The starting design is a helical minibinder of 90 residues, set against a winged helix-turn-helix domain-containing protein from Bacteroides.

Target: MEIHLANLRYVYDSHEFYVDDRKIQVRPQSASLLLLFLKAPYYTVTKEEIISSLWRQGDSNAGDRVRRALSDLRAFFRENSVNLSIESSGYVHSLAVLKR

Starting design: QKFDYERAQEIQDAIEDAFENGPTAESLIKIANMIKDLFNEESVIQRVEEEKEEFEKSGDEELFLRFLRFIFNQATIEAEAEQAEEEANQ

Structure prediction before any mutation:
Amino acid sequence: MEIHLANLRYVYDSHEFYVDDRKIQVRPQSASLLLLFLKAPYYTVTKEEIISSLWRQGDSNAGDRVRRALSDLRAFFRENSVNLSIESSGYVHSLAVLKR
Amino acid sequence: QKFDYERAQEIQDAIEDAFENGPTAESLIKIANMIKDLFNEESVIQRVEEEKEEFEKSGDEELFLRFLRFIFNQATIEAEAEQAEEEANQ
């Protein structure tokens, strides 16, 4: 069983990610965040959903951690030529498929 | 044929307001209409109408709002790519 979006593929049984059929290593936090997006309706999550998923509890620094986690995932997309972007506005973040 | 960034910003602001302050059926239908008017393309219009029908049956405002954000983002990316391609070909 797998999730496909753009040129990214995730295999449930093995917890493996592929980009253009190349197996890719993903840092644990980025993998958790990416899966949160991939499983969300219309690939859309709120800031509070990210906090709850990644850290189980929020504190005064949670906003900075969310920004850093999103930045790291964006860097992962760029470094691995993943045809996805993270479109952020206010408290809401969504994956979008880039046109090649 | 220039992409109307001002109207796109109005849609973006309406979507953000709905997420922050809570959607209503009225605000969602208004956003859906703004999207159809801005992009005015059969594939976008048909997809929005299909999801609007599902929303009218389910009453699931949050799901429809997430859809509207998704289709708006995808349509914007497509429109910007088309404009960039046209400019590169000139």

Binder helix 4 makes most of the contact, lying across the target's strands and loops from Y42 to K99. Helix 1 meets target S89, Y91 and V92, while helix 3 reaches target Y42. Every structure here is predicted, and every binding outcome is inferred from those predictions rather than measured. Each variant makes its swaps in the binder and is compared with the current lead, initially the starting design.

Problem: What does I to K at position 77 do to affinity?

Solution: It sharply reduces predicted affinity. On helix 4, I77 only grazes target A96 through K99. The lysine variant has no reliable placement, so contacts cannot explain the loss.

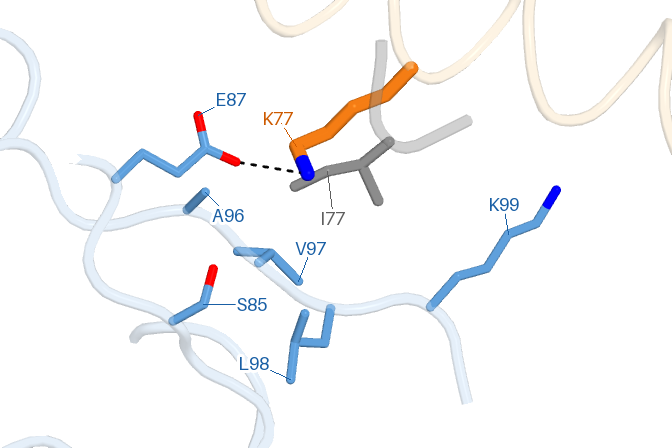
I to K at position 77 near target E87 and L98, with the old side chain gray, the new one orange and target residues blue. Throughout, dashed lines are the polar contacts of just the one model drawn; the text follows the consensus of the predictions, so the two can differ.

Problem: Is combining Q to T at position 12, E to L at 20, E to V at 51 and F to M at 67 an upgrade or a downgrade?

Solution: A large predicted downgrade. Binder Q12 and E51 hydrogen-bond to target S89 and Y42, while E20 and F67 rest against target Y91 and Y42. The variant docks uncertainly, and no single swap can be blamed.

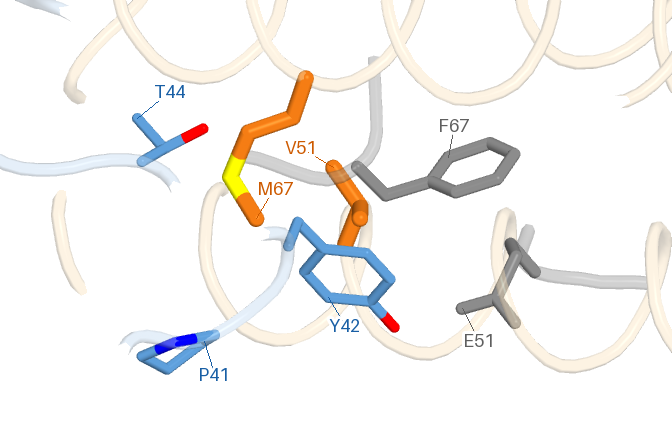
F to M at position 67 and E to V at 51, near target Y42.

Problem: What happens to binding with Q to L at position 12?

Solution: It is predicted to rise, and this becomes the current lead. Leucine on helix 1 gives up glutamine's hydrogen bond to target S89 and makes no consistent contact. Binder E51 gains packing against target Y42, but binder R69 loses contacts. These changes do not readily explain the gain.

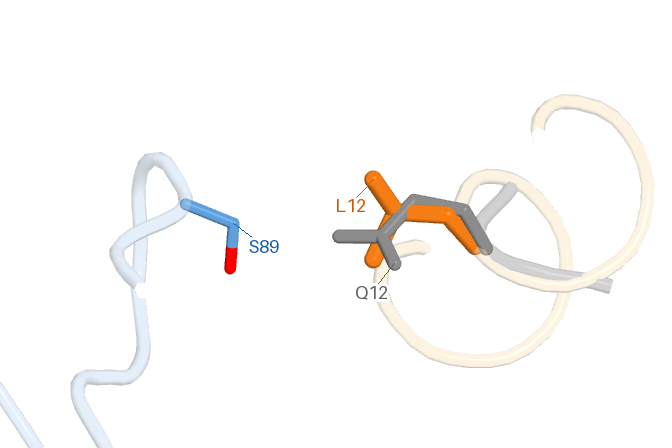
Q to L at position 12, beside target S89.

Problem: With L12 in place, what does I to K at position 77 do to affinity?

Solution: Modelled affinity falls steeply. Lysine keeps isoleucine's contact with target L98 and adds a salt bridge to target E87, while binder Q74 loses packing against target V97. An exposed salt bridge may not repay the cost of shedding water.

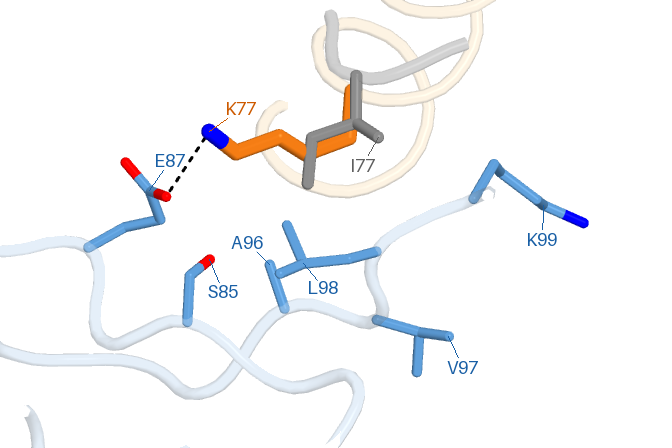
I to K at position 77, near target E87 and L98.

Problem: Is combining E to Y at position 51, R to E at 66, R to Y at 69 and I to D at 77 an upgrade or a downgrade?

Solution: A large downgrade in predicted binding, with no dependable docking. In the current lead, binder E51 bonds to target Y42, R66 pairs with target E49, R69 brushes the strands and I77 touches target L98. Acids near target E49 and E87 could be repelled, but the swaps cannot be separated.

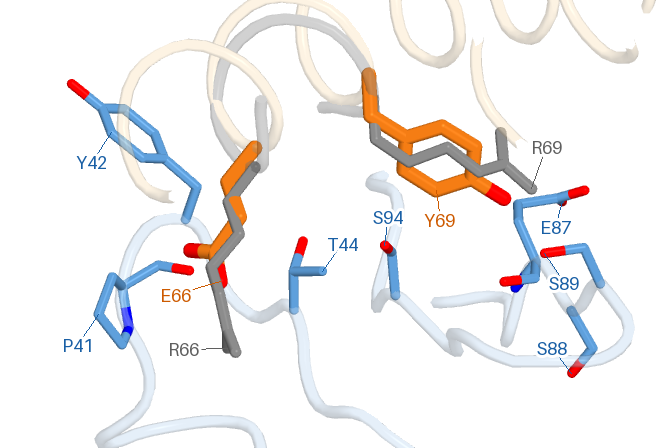
R to E at position 66 and R to Y at 69, overlaid on the earlier design's pose near target T44, E87 and S89.

Problem: What happens to binding with N to V at position 73?

Solution: Predicted binding goes up, making this the current lead. Both helix 4 side chains lie against target E87. Binder R69 regains hydrogen bonds to the target's E87 backbone and S94, plus packing against V92, though binder Q74 leaves target A96. Compact valine may seat the helix better, with no amide to strip of water.

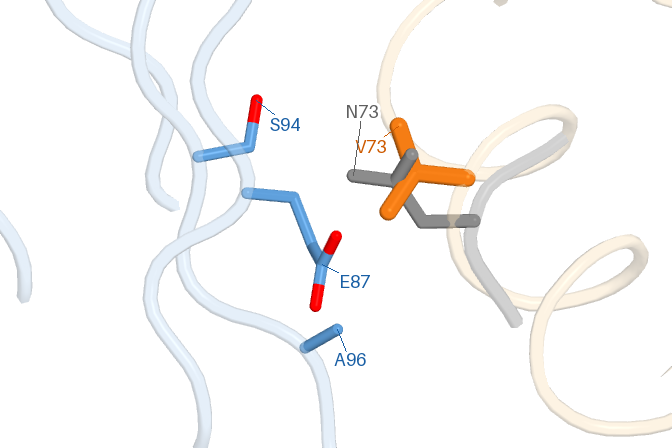
N to V at position 73, near target E87, S94 and A96.

Problem: What do R to K at position 7, R to F at 69, F to W at 70 and I to K at 77 together do to affinity?

Solution: They raise predicted affinity, and all are carried into the current lead. Position 7 on helix 1 has no lasting contact either way. Binder F69 trades arginine's hydrogen bonds for broad packing across target S89, V92, H93 and S94. Binder W70 keeps target Y42 but loses Y43, and K77 adds a salt bridge to target E87, which isoleucine merely touches. No swap earns the credit alone; K77, costly by itself earlier, may depend on its neighbors.

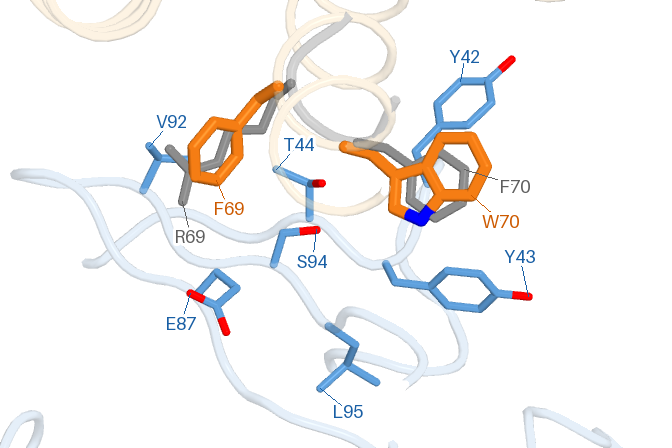
R to F at position 69 and F to W at 70, near target Y42, V92 and S94.

Problem: Is V to L at position 73 an upgrade or a downgrade?

Solution: A large modelled downgrade. Leucine still touches target E87, and a like-charge approach between binder E62 and target E49 even disappears. The contacts give no clear cause, though the longer side chain may crowd a snug site.

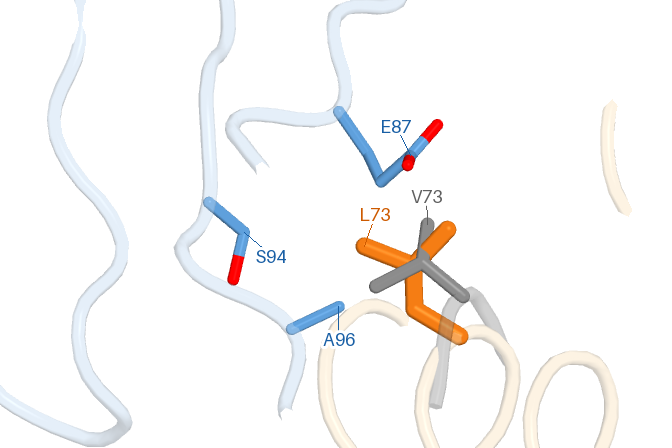
V to L at position 73, near target E87, S94 and A96.

Problem: What happens to binding with R to S at position 66?

Solution: It is expected to drop sharply. Serine on helix 4 still touches target T44 but loses arginine's hydrogen bond to that backbone and its salt bridge to target E49. Reach and positive charge probably matter more than the accompanying relief of binder E62's repulsion.

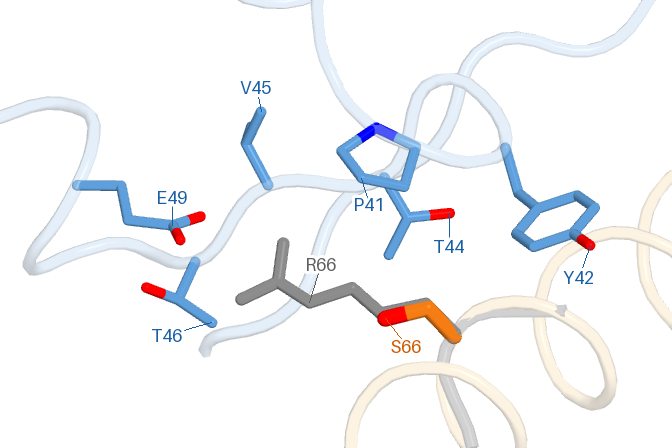
R to S at position 66, near target T44 and E49.

Problem: What does F to L at position 69 do to affinity?

Solution: It greatly reduces computed affinity, although binder E62 again moves clear of target E49. Leucine retains target V92 but loses S89, H93 and S94. A flat ring seems to cover this strand surface better than a branched chain.

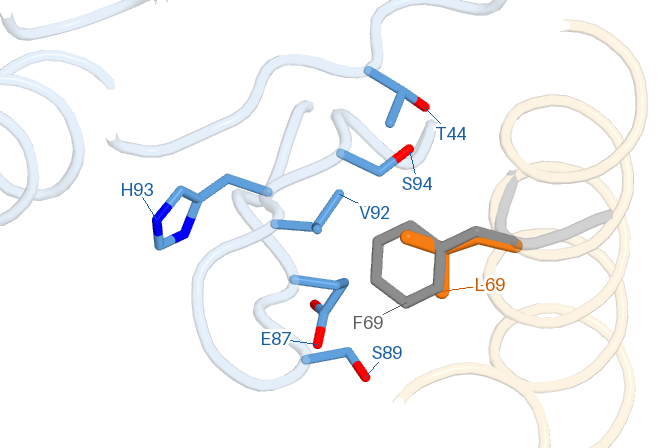
F to L at position 69, near target S89, V92, H93 and S94.

Problem: Is F to I at position 67 an upgrade or a downgrade?

Solution: A large predicted downgrade. Isoleucine on helix 4 still meets target Y42, but binder E51 stops packing against that tyrosine. Phenylalanine's ring may shape a pocket that isoleucine cannot maintain.

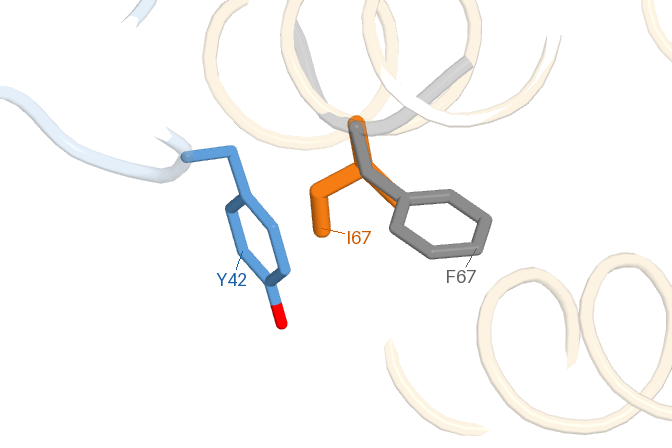
F to I at position 67, beside target Y42.

Problem: What happens to binding with L to R at position 63?

Solution: Predicted binding stays about level, so the current lead stands. Arginine on helix 4 loses target P41 but keeps Y42, perhaps because its long carbon stem can stand in for leucine.

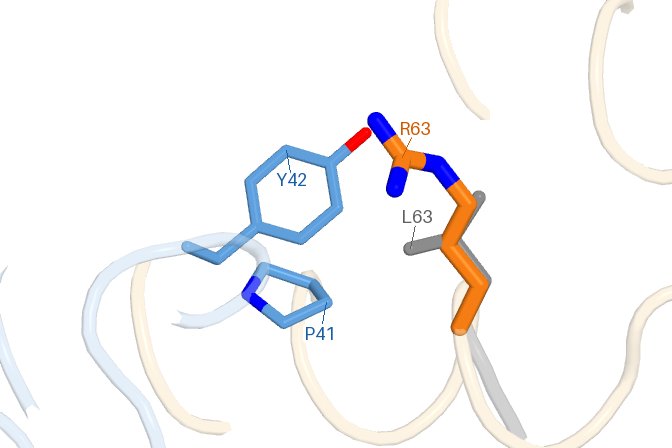
L to R at position 63, near target P41 and Y42.

Problem: What does W to N at position 70 do to affinity?

Solution: It leaves modelled affinity about the same, and W70 stays. Asparagine keeps the contact with target Y42 and adds hydrogen bonds to target S94 and the backbones of Y42 and L95. These may compensate for the lost ring.

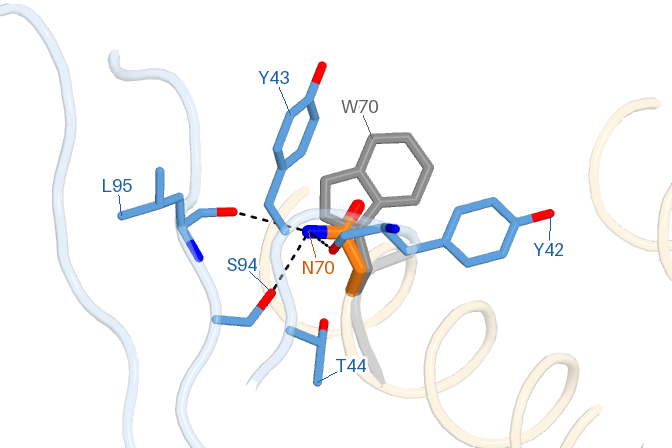
W to N at position 70, near target Y42, S94 and L95.

Problem: Is combining F to Y at position 19, R to E at 66, F to M at 67 and Q to L at 74 an upgrade or a downgrade?

Solution: A large predicted downgrade, with the placement left uncertain. The original residues meet target V92, T44 and E49, Y42, and V97, respectively. Reversing the charge at 66 is a plausible contributor, given the serine variant, but it is not isolated.

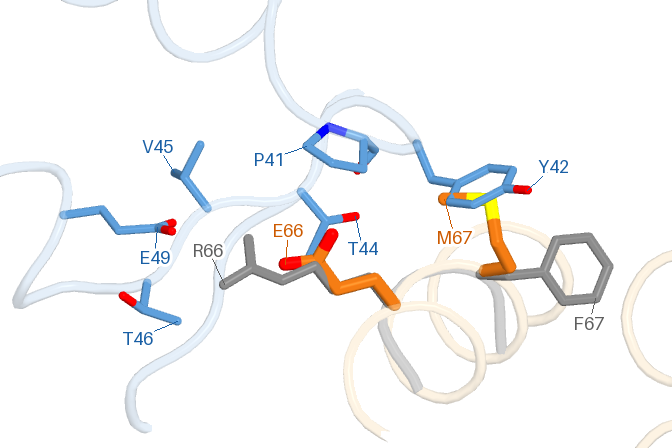
R to E at position 66 and F to M at 67, overlaid on the earlier design's pose near target Y42, T44 and E49.

Problem: What happens to binding with E to Y at position 51?

Solution: Predicted binding goes down. Tyrosine on helix 3 touches target Y42 but loses glutamate's hydrogen bond to it, suggesting that packing alone is a poorer match.

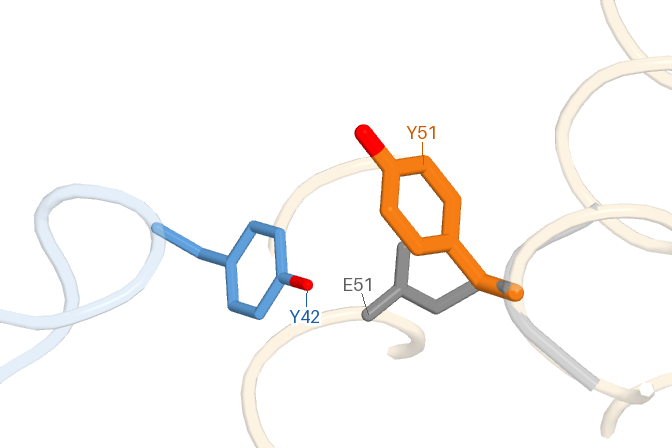
E to Y at position 51, beside target Y42.

Problem: What does K to W at position 77 do to affinity?

Solution: It reduces predicted affinity steeply. Tryptophan lies against target L98, giving up lysine's packing and salt bridge with target E87. That pairing appears useful in this background, though it does not rescue the earlier lysine variant.

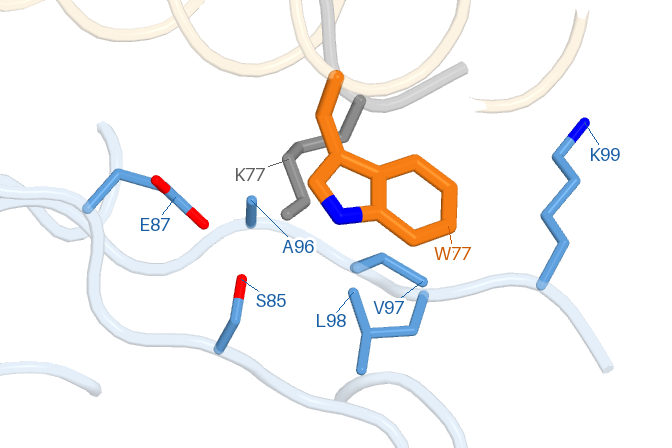
K to W at position 77, near target E87 and L98.

The best design overall carries K7, L12, F69, W70, V73 and K77. Its predicted binding is far better than the starting design's, and its interface is modelled with confidence.

Final design: QKFDYEKAQEILDAIEDAFENGPTAESLIKIANMIKDLFNEESVIQRVEEEKEEFEKSGDEELFLRFLFWIFVQATKEAEAEQAEEEANQ

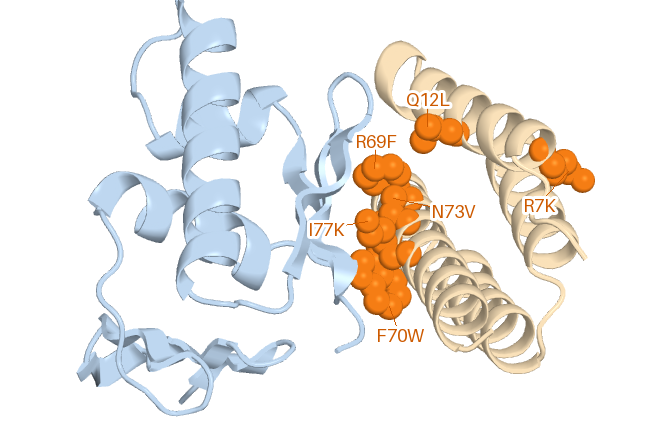
The final complex, with the target pale blue, the binder pale orange and side chains that differ from the start as orange spheres.

The predictions favor an interface carried by binder helix 4. They favor a long, positive R66 reaching target T44 and E49, an aromatic F67 beside target Y42, a flat F69 over the strands and a compact, nonpolar V73 against target E87. Binder E51 supports these with a hydrogen bond to target Y42. Leucine is preferred to glutamine at 12, for unclear reasons, and K77 is favored only in the final setting. Binder positions 63 and 70 tolerate quite different chemistry.

The predictions argue against serine at 66, branched replacements for the rings at 67 and 69, extra bulk at 73, and large aromatics at 51 or 77. They also caution against assuming that a new salt bridge or extra hydrogen bonds will improve a design.